The target is an HPt domain-containing protein from Pseudomonadota.

Target sequence: MQEIFLEIAETIEQLCELTKRWTAHEDIPKSQQHECRTLGRELHKIGGESLMREAFYVARGRNPAASVIQCYWDNIGDWRW

Starting nanobody, numbered sequentially along the chain: EVQLVESGGGLVQPGGSLRLSCAASGGTLSGSLTGWFRQAPGKEREFVAAIISRSGFTAYADSVKGRFTISADNSKNTAYLQMNSLKPEDTAVYYCAKYEFGGSEDWGQGTLVTVSS

All structures here are predicted, and every binding outcome is computed from them rather than measured.

## Mutant 1: positions 31, 54 and 55

Binding under Gly31Thr, Arg54Tyr and Ser55Thr is predicted to be about the same, and the starting design remains the parent. In the parent, CDR1's Gly31 grazes the target's Glu54, while in CDR2 Ser55 packs against that glutamate and Arg54 forms a salt bridge with it. Tyrosine gives up the charge pairing, but the mutant's pose is too uncertain to show what compensates, if anything.

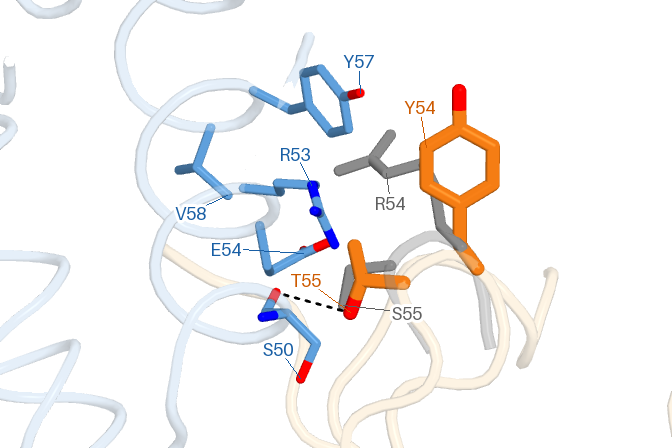
Ser55Thr and Arg54Tyr near the target's Ser50, Glu54 and Tyr57, with old side chains gray, new ones orange and target residues blue. Each close-up shows one of several predicted models, with close polar atoms joined by dashes; some don't hold up in repeat predictions, and the text doesn't count them.

## Mutant 2: positions 33, 35 and 52

Next come Leu33Ile, Gly35Trp and Ile52Met, and predicted binding worsens. The parent's Leu33 rests on the target's Phe5 and Ile8, Gly35 brushes Phe5, and Ile52 lies against the target's Glu54. No reliable pose emerges for the mutant. Replacing glycine with tryptophan is the most drastic change, and it may crowd Phe5.

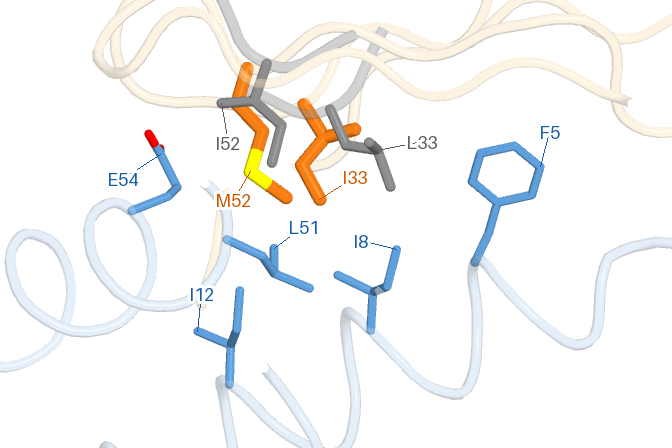
Ile52Met and Leu33Ile beside the target's Phe5, Ile8 and Glu54.

## Mutant 3: positions 52, 59 and 101

The binder with Ile52Ser, Ala59Val and Phe101Gln is expected to bind less tightly than the parent. Phe101, in CDR3, covers the target's Ile8, Ala9 and Ile12, a greasy patch poorly suited to polar glutamine. Serine also shrinks the side chain facing the target's Glu54, while Ala59 only skims the target's Ile4. Lost packing is plausible, though the new arrangement is unresolved.

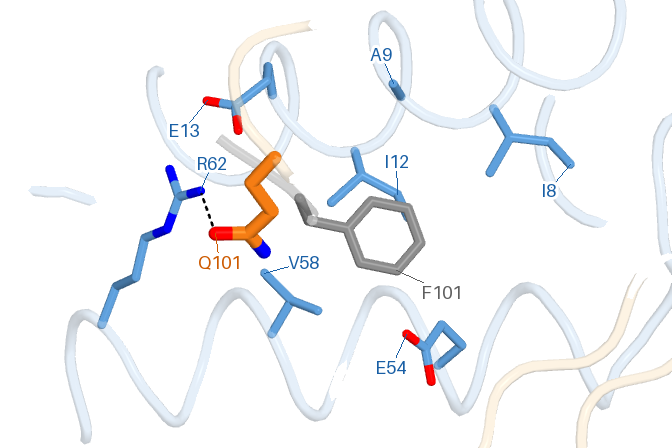
Phe101Gln among the target's Ile8, Ala9, Ile12 and Arg62.

## Mutant 4: positions 31 and 55

With Gly31Asp and Ser55Thr, predicted binding improves, and this mutant becomes the parent. Where Ser55 packed only on the target's Glu54, Thr55 also reaches the target's Ser50, Arg53 and Tyr57 and hydrogen-bonds to the Ser50 backbone. Threonine keeps a hydroxyl and adds a methyl, so it can both bond and pack. The binder's Phe101 gains contact with Glu54 too.

Asp31, like the glycine, hardly touches the target. The contacts therefore point to Thr55, although it is not tested alone.

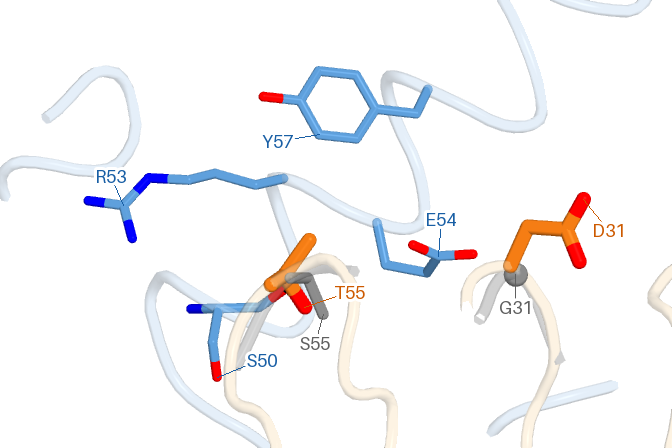
Ser55Thr and Gly31Asp with the target's Ser50, Arg53, Glu54 and Tyr57.

## Mutant 5: positions 54 and 100

Arg54Leu and Glu100Ser arrive together, and modelled binding weakens. The parent's Arg54 pairs with the target's Glu54 and leans on its Tyr57, whereas Glu100 has no lasting contact. Leucine cannot form a salt bridge, which may matter. Still, this mutant has no dependable pose, and mutant 1 lost the arginine without an overall penalty.

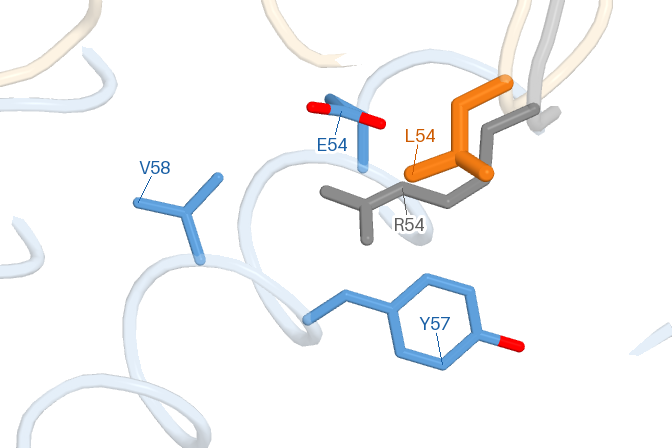
Arg54Leu next to the target's Glu54, Tyr57 and Val58.

## Mutant 6: positions 35, 57 and 101

A binder carrying Gly35Leu, Phe57Gln and Phe101Leu is predicted to bind far more weakly than the parent. Phe57 lies across the target's Ile8, Gly47 and Ser50, and Phe101 spans its Ile8, Ala9, Ile12, Glu54 and Val58. Both rings go, while new bulk appears beside the target's Phe5. With no clear pose, these effects cannot be separated.

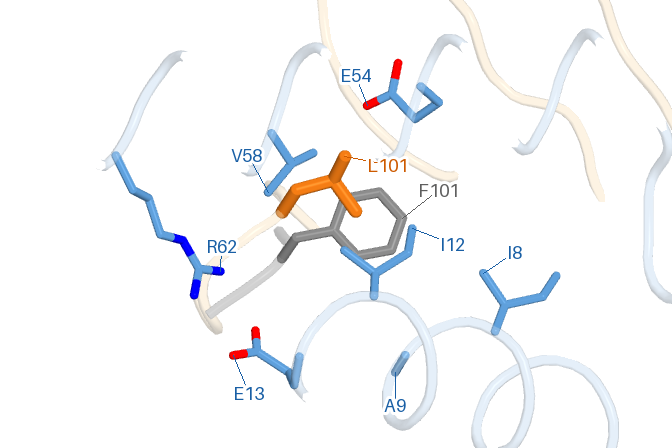
Phe101Leu laid onto the parent's pose, near the target's Ile8, Ile12, Glu54 and Val58.

## Mutant 7: positions 50, 56 and 102

Computed binding under Ala50Phe, Gly56Asn and Gly102Asp is severely impaired. In the parent, Ala50 packs on the target's Phe5, Gly56 skims the target's Ser50, and the Gly102 backbone hydrogen-bonds to the target's Glu13. The mutant cannot be placed with confidence, but a ring could crowd Phe5, and losing the glycines could strain the loops.

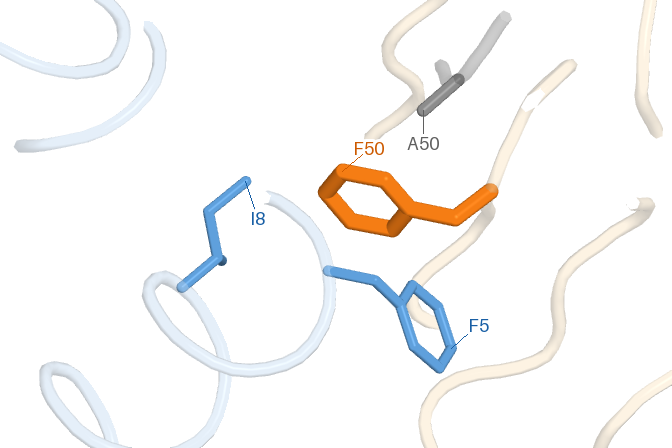
Ala50Phe beside the target's Phe5 and Ile8.

## Mutant 8: positions 29, 31 and 105

The mutations here are Leu29Phe, Asp31Ser and Glu105Ile: predicted binding strengthens, making this the new parent. In CDR3, Glu105 lay against the target's Met1, whereas Ile105 packs on the target's Phe5. A hydrocarbon side chain is a natural partner for that ring and probably helps. Position 29 still makes no steady contact and position 31 stays peripheral, though indirect contributions are possible.

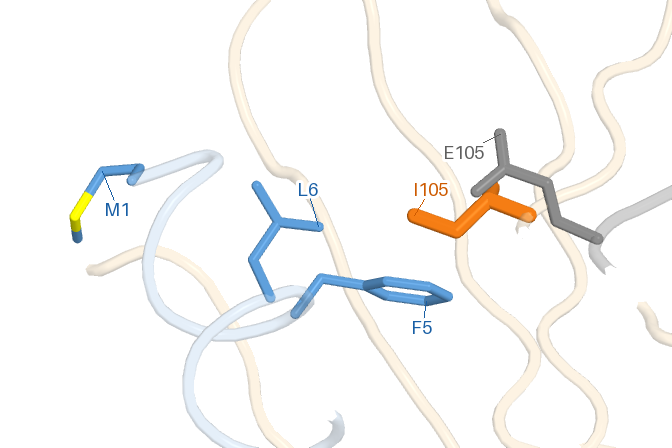
Glu105Ile with the target's Met1, Phe5 and Leu6.

## Mutant 9: positions 54, 57 and 99

With Arg54Ile, Phe57Val and Tyr99Asn, the binder is expected to hold the target much less tightly. The parent's Tyr99 packs on the target's Phe5 and Ala9 and hydrogen-bonds to its Glu13, a span that asparagine is probably too short to cover. Arg54's salt bridge and Phe57's ring are removed too. The pose is uncertain, and no single loss can be blamed.

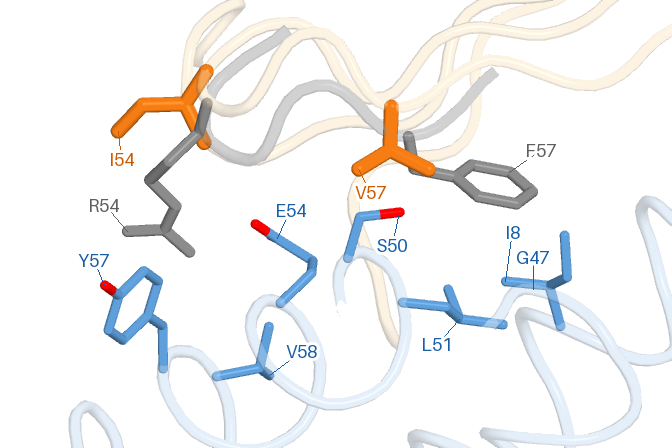
Phe57Val and Arg54Ile laid onto the parent's pose, near the target's Ile8, Ser50, Leu51 and Glu54.

## Mutant 10: positions 35 and 54

Binding under Gly35Arg and Arg54Lys is predicted to fall sharply. Lysine keeps the positive charge that pairs with the target's Glu54, though not arginine's flat tip. The harsher change looks to be at position 35, where a long, charged side chain appears next to the target's Phe5. No trustworthy pose is available to check this.

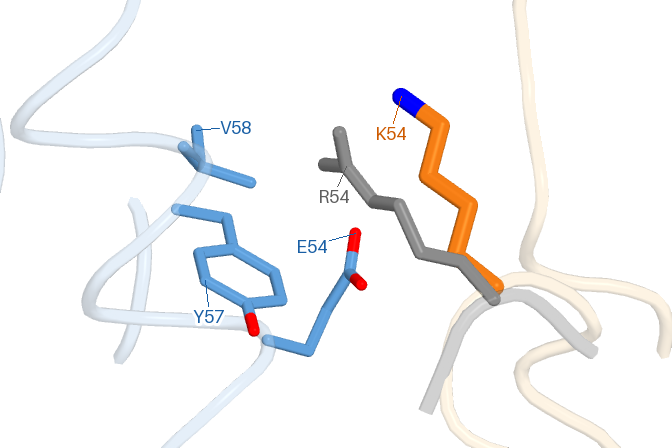
Arg54Lys laid onto the parent's pose, beside the target's Glu54 and Tyr57.

## Mutant 11: positions 55, 57 and 101

Now come Thr55Gly, Phe57His and Phe101Met, and modelled binding drops steeply. Glycine removes the side chain that bonds to the target's Ser50 backbone. Histidine brings polarity to a site facing the target's Ile8 and Leu51, and methionine replaces a flat ring against its Ile12 and Val58. Any of these could contribute, and the mutant settles into no convincing pose.

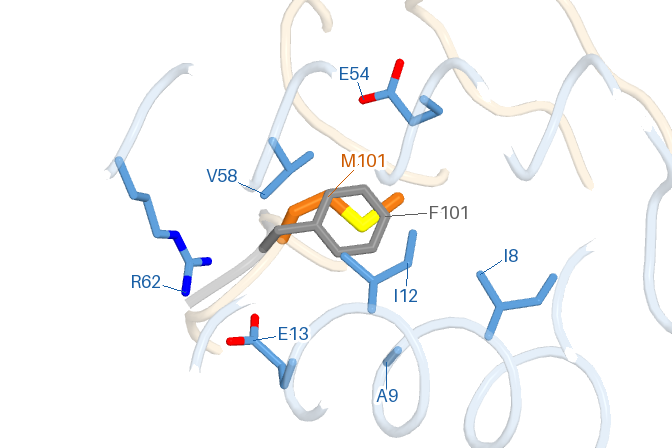
Phe101Met laid onto the parent's pose, among the target's Ile8, Ile12, Glu54 and Val58.

## Mutant 12: positions 35 and 98

The binder with Gly35Arg and Lys98Leu is predicted to bind far less well than the parent. Both original residues only graze the target's Phe5, so little direct contact is at stake, and the new contacts are unknown. Gly35Arg has now fared badly with different companions, suggesting that a light contact need not mean spare room.

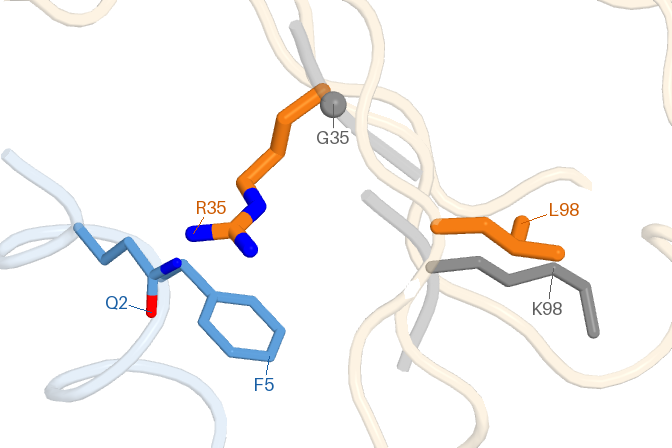
Gly35Arg and Lys98Leu near the target's Gln2 and Phe5.

## Mutant 13: positions 33, 34 and 57

Predicted binding improves under Leu33Met, Thr34Ile and Phe57Pro, and all three pass into the new parent. Met33 keeps leucine's contacts with the target's Phe5 and Ile8, and Ile34 remains marginal. Pro57 touches only the target's Ser50, giving up Ile8, Gly47 and Leu51.

CDR2 meets the target differently as well. Ile52 gains the target's Ser50 and Leu51, and Arg54 adds packing on Glu54. Thr55 loses its packing on Ser50 and Arg53, and its hydrogen bond to Ser50 no longer goes to the backbone. Proline may stiffen the loop in a useful shape, but the contacts alone do not explain the gain.

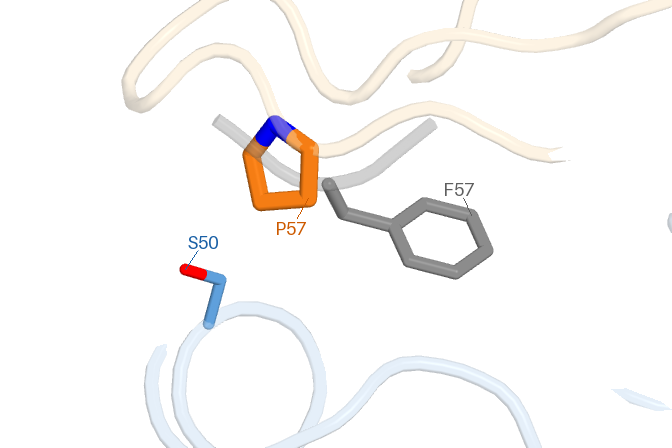
Phe57Pro beside the target's Ser50, with the old binder laid onto the new pose.

## Mutant 14: positions 33, 97 and 102

Met33Tyr, Ala97Val and Gly102Phe come next, and computed binding is much worse. The parent's Met33 and Ala97 both press on the target's Phe5, while the Gly102 backbone now hydrogen-bonds to the target's Arg62. Every replacement is bulkier, so overfilling is a reasonable guess, though the pose is too doubtful to confirm it.

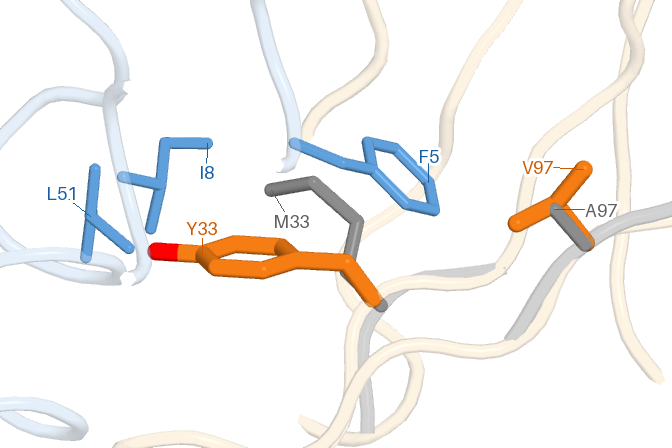
Met33Tyr and Ala97Val laid onto the parent's pose, near the target's Phe5, Ile8 and Leu51.

## Mutant 15: positions 31 and 35

A binder with Ser31Asn and Gly35Thr is expected to bind much more weakly. Ser31 only brushes the target's Glu54, and this position has already accommodated aspartate, which is about asparagine's size. Although no firm pose emerges, suspicion falls on position 35, where even threonine may be too large beside the target's Phe5.

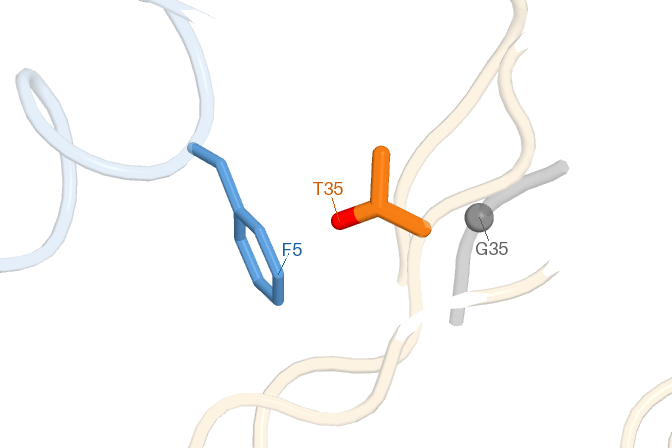
Gly35Thr next to the target's Phe5.

## Mutant 16: positions 35 and 54

Under Gly35Met and Arg54Tyr, predicted binding is greatly reduced, with no reliable pose. Tyrosine forfeits the salt bridge to the target's Glu54, but the same mutation was part of the roughly neutral mutant 1. That parent was different, so the comparison is loose, yet it again implicates a side chain at position 35.

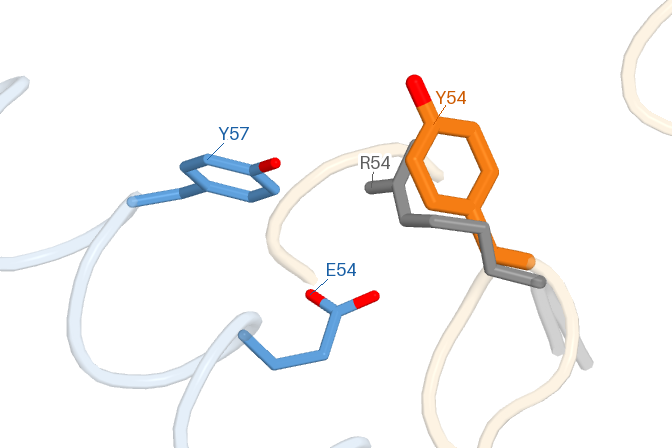
Arg54Tyr beside the target's Glu54 and Tyr57.

## Mutant 17: positions 55, 57 and 99

Here the mutations are Thr55Ile, Pro57Leu and Tyr99Phe, and modelled binding worsens greatly. Isoleucine lacks the hydroxyl available for bonding to the target's Ser50, and leucine lacks proline's backbone constraint. Phenylalanine keeps the ring that packs on the target's Phe5, Ile8 and Ala9 but drops its hydroxyl. The mutant's placement is unclear, leaving all three suspect.

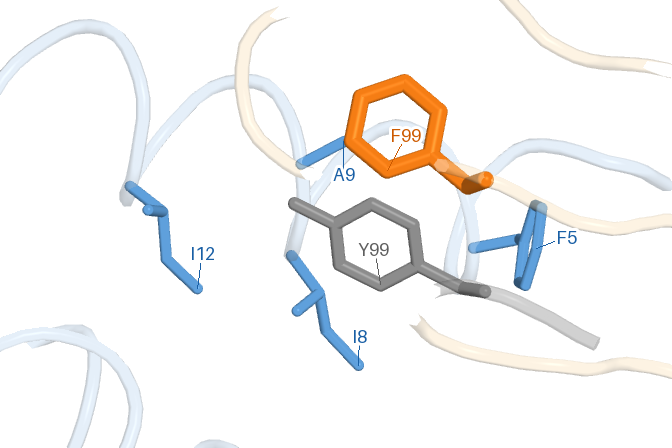
Tyr99Phe with the target's Phe5, Ile8, Ala9 and Ile12.

## Mutant 18: positions 33, 54 and 99

The binder with Met33Ile, Arg54Phe and Tyr99His is predicted to bind far less tightly than the parent. Branched isoleucine and the smaller, more polar histidine may fit the target's Phe5 and Ile8 poorly, and phenylalanine cannot pair with the charge on its Glu54. Without a credible pose, these remain inferences.

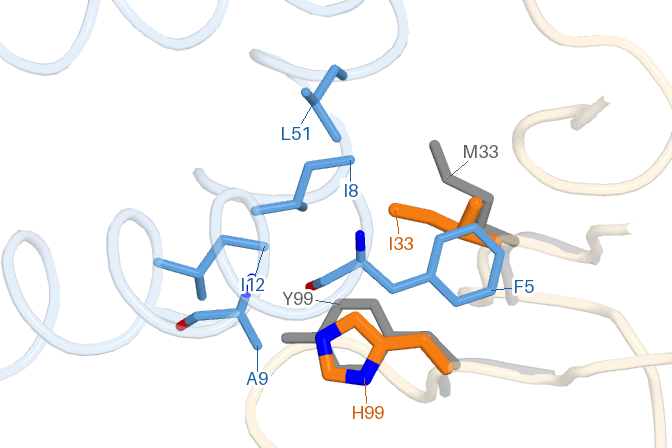
Met33Ile and Tyr99His laid onto the parent's pose, near the target's Phe5, Ile8 and Ala9.

## What the target wants

The best design is mutant 13, with a confidently modelled interface and far better predicted binding than the start. It carries Leu29Phe, Gly31Ser, Leu33Met, Thr34Ile, Ser55Thr, Phe57Pro and Glu105Ile.

Final sequence: EVQLVESGGGLVQPGGSLRLSCAASGGTFSSSMIGWFRQAPGKEREFVAAIISRTGPTAYADSVKGRFTISADNSKNTAYLQMNSLKPEDTAVYYCAKYEFGGSIDWGQGTLVTVSS

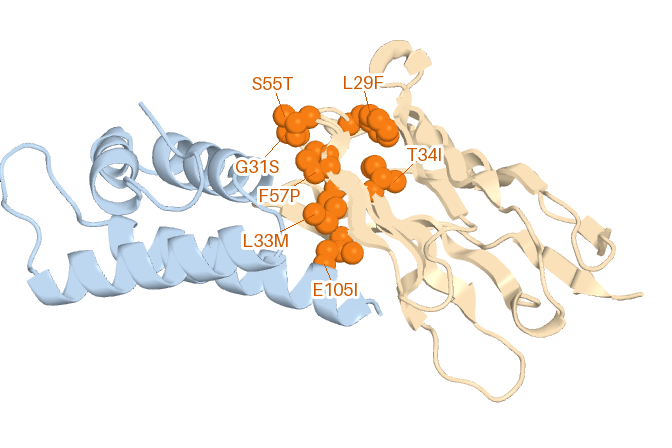
The whole final complex, with the target pale blue, the binder pale orange and side chains that differ from the start as orange spheres.

The predictions favor a close, largely hydrophobic fit around the target's Phe5 and its helical neighbors. The binder's Met33, Phe37, Ala97, Tyr99 and Ile105 surround that ring, while framework residues Phe47 and Trp107 meet the target's Ile4 and Gln2, respectively.

Around the target's Ser50, Leu51 and Glu54, they favor mixed chemistry: hydrophobic packing from Ile52 and Phe101, a small hydrogen-bonding side chain at 55, proline at 57 and arginine at 54 for the salt bridge. Gly102 adds a backbone hydrogen bond to the target's Arg62.

The clearest thing to avoid is a side chain at binder position 35, since every mutant with one is predicted to bind worse. Enlarging Ala50, Ala97 or Gly102, or replacing Tyr99 or Phe101, also accompanies predicted losses. Because mutations always come in groups, these preferences are patterns across mutants, and none is established for a single residue.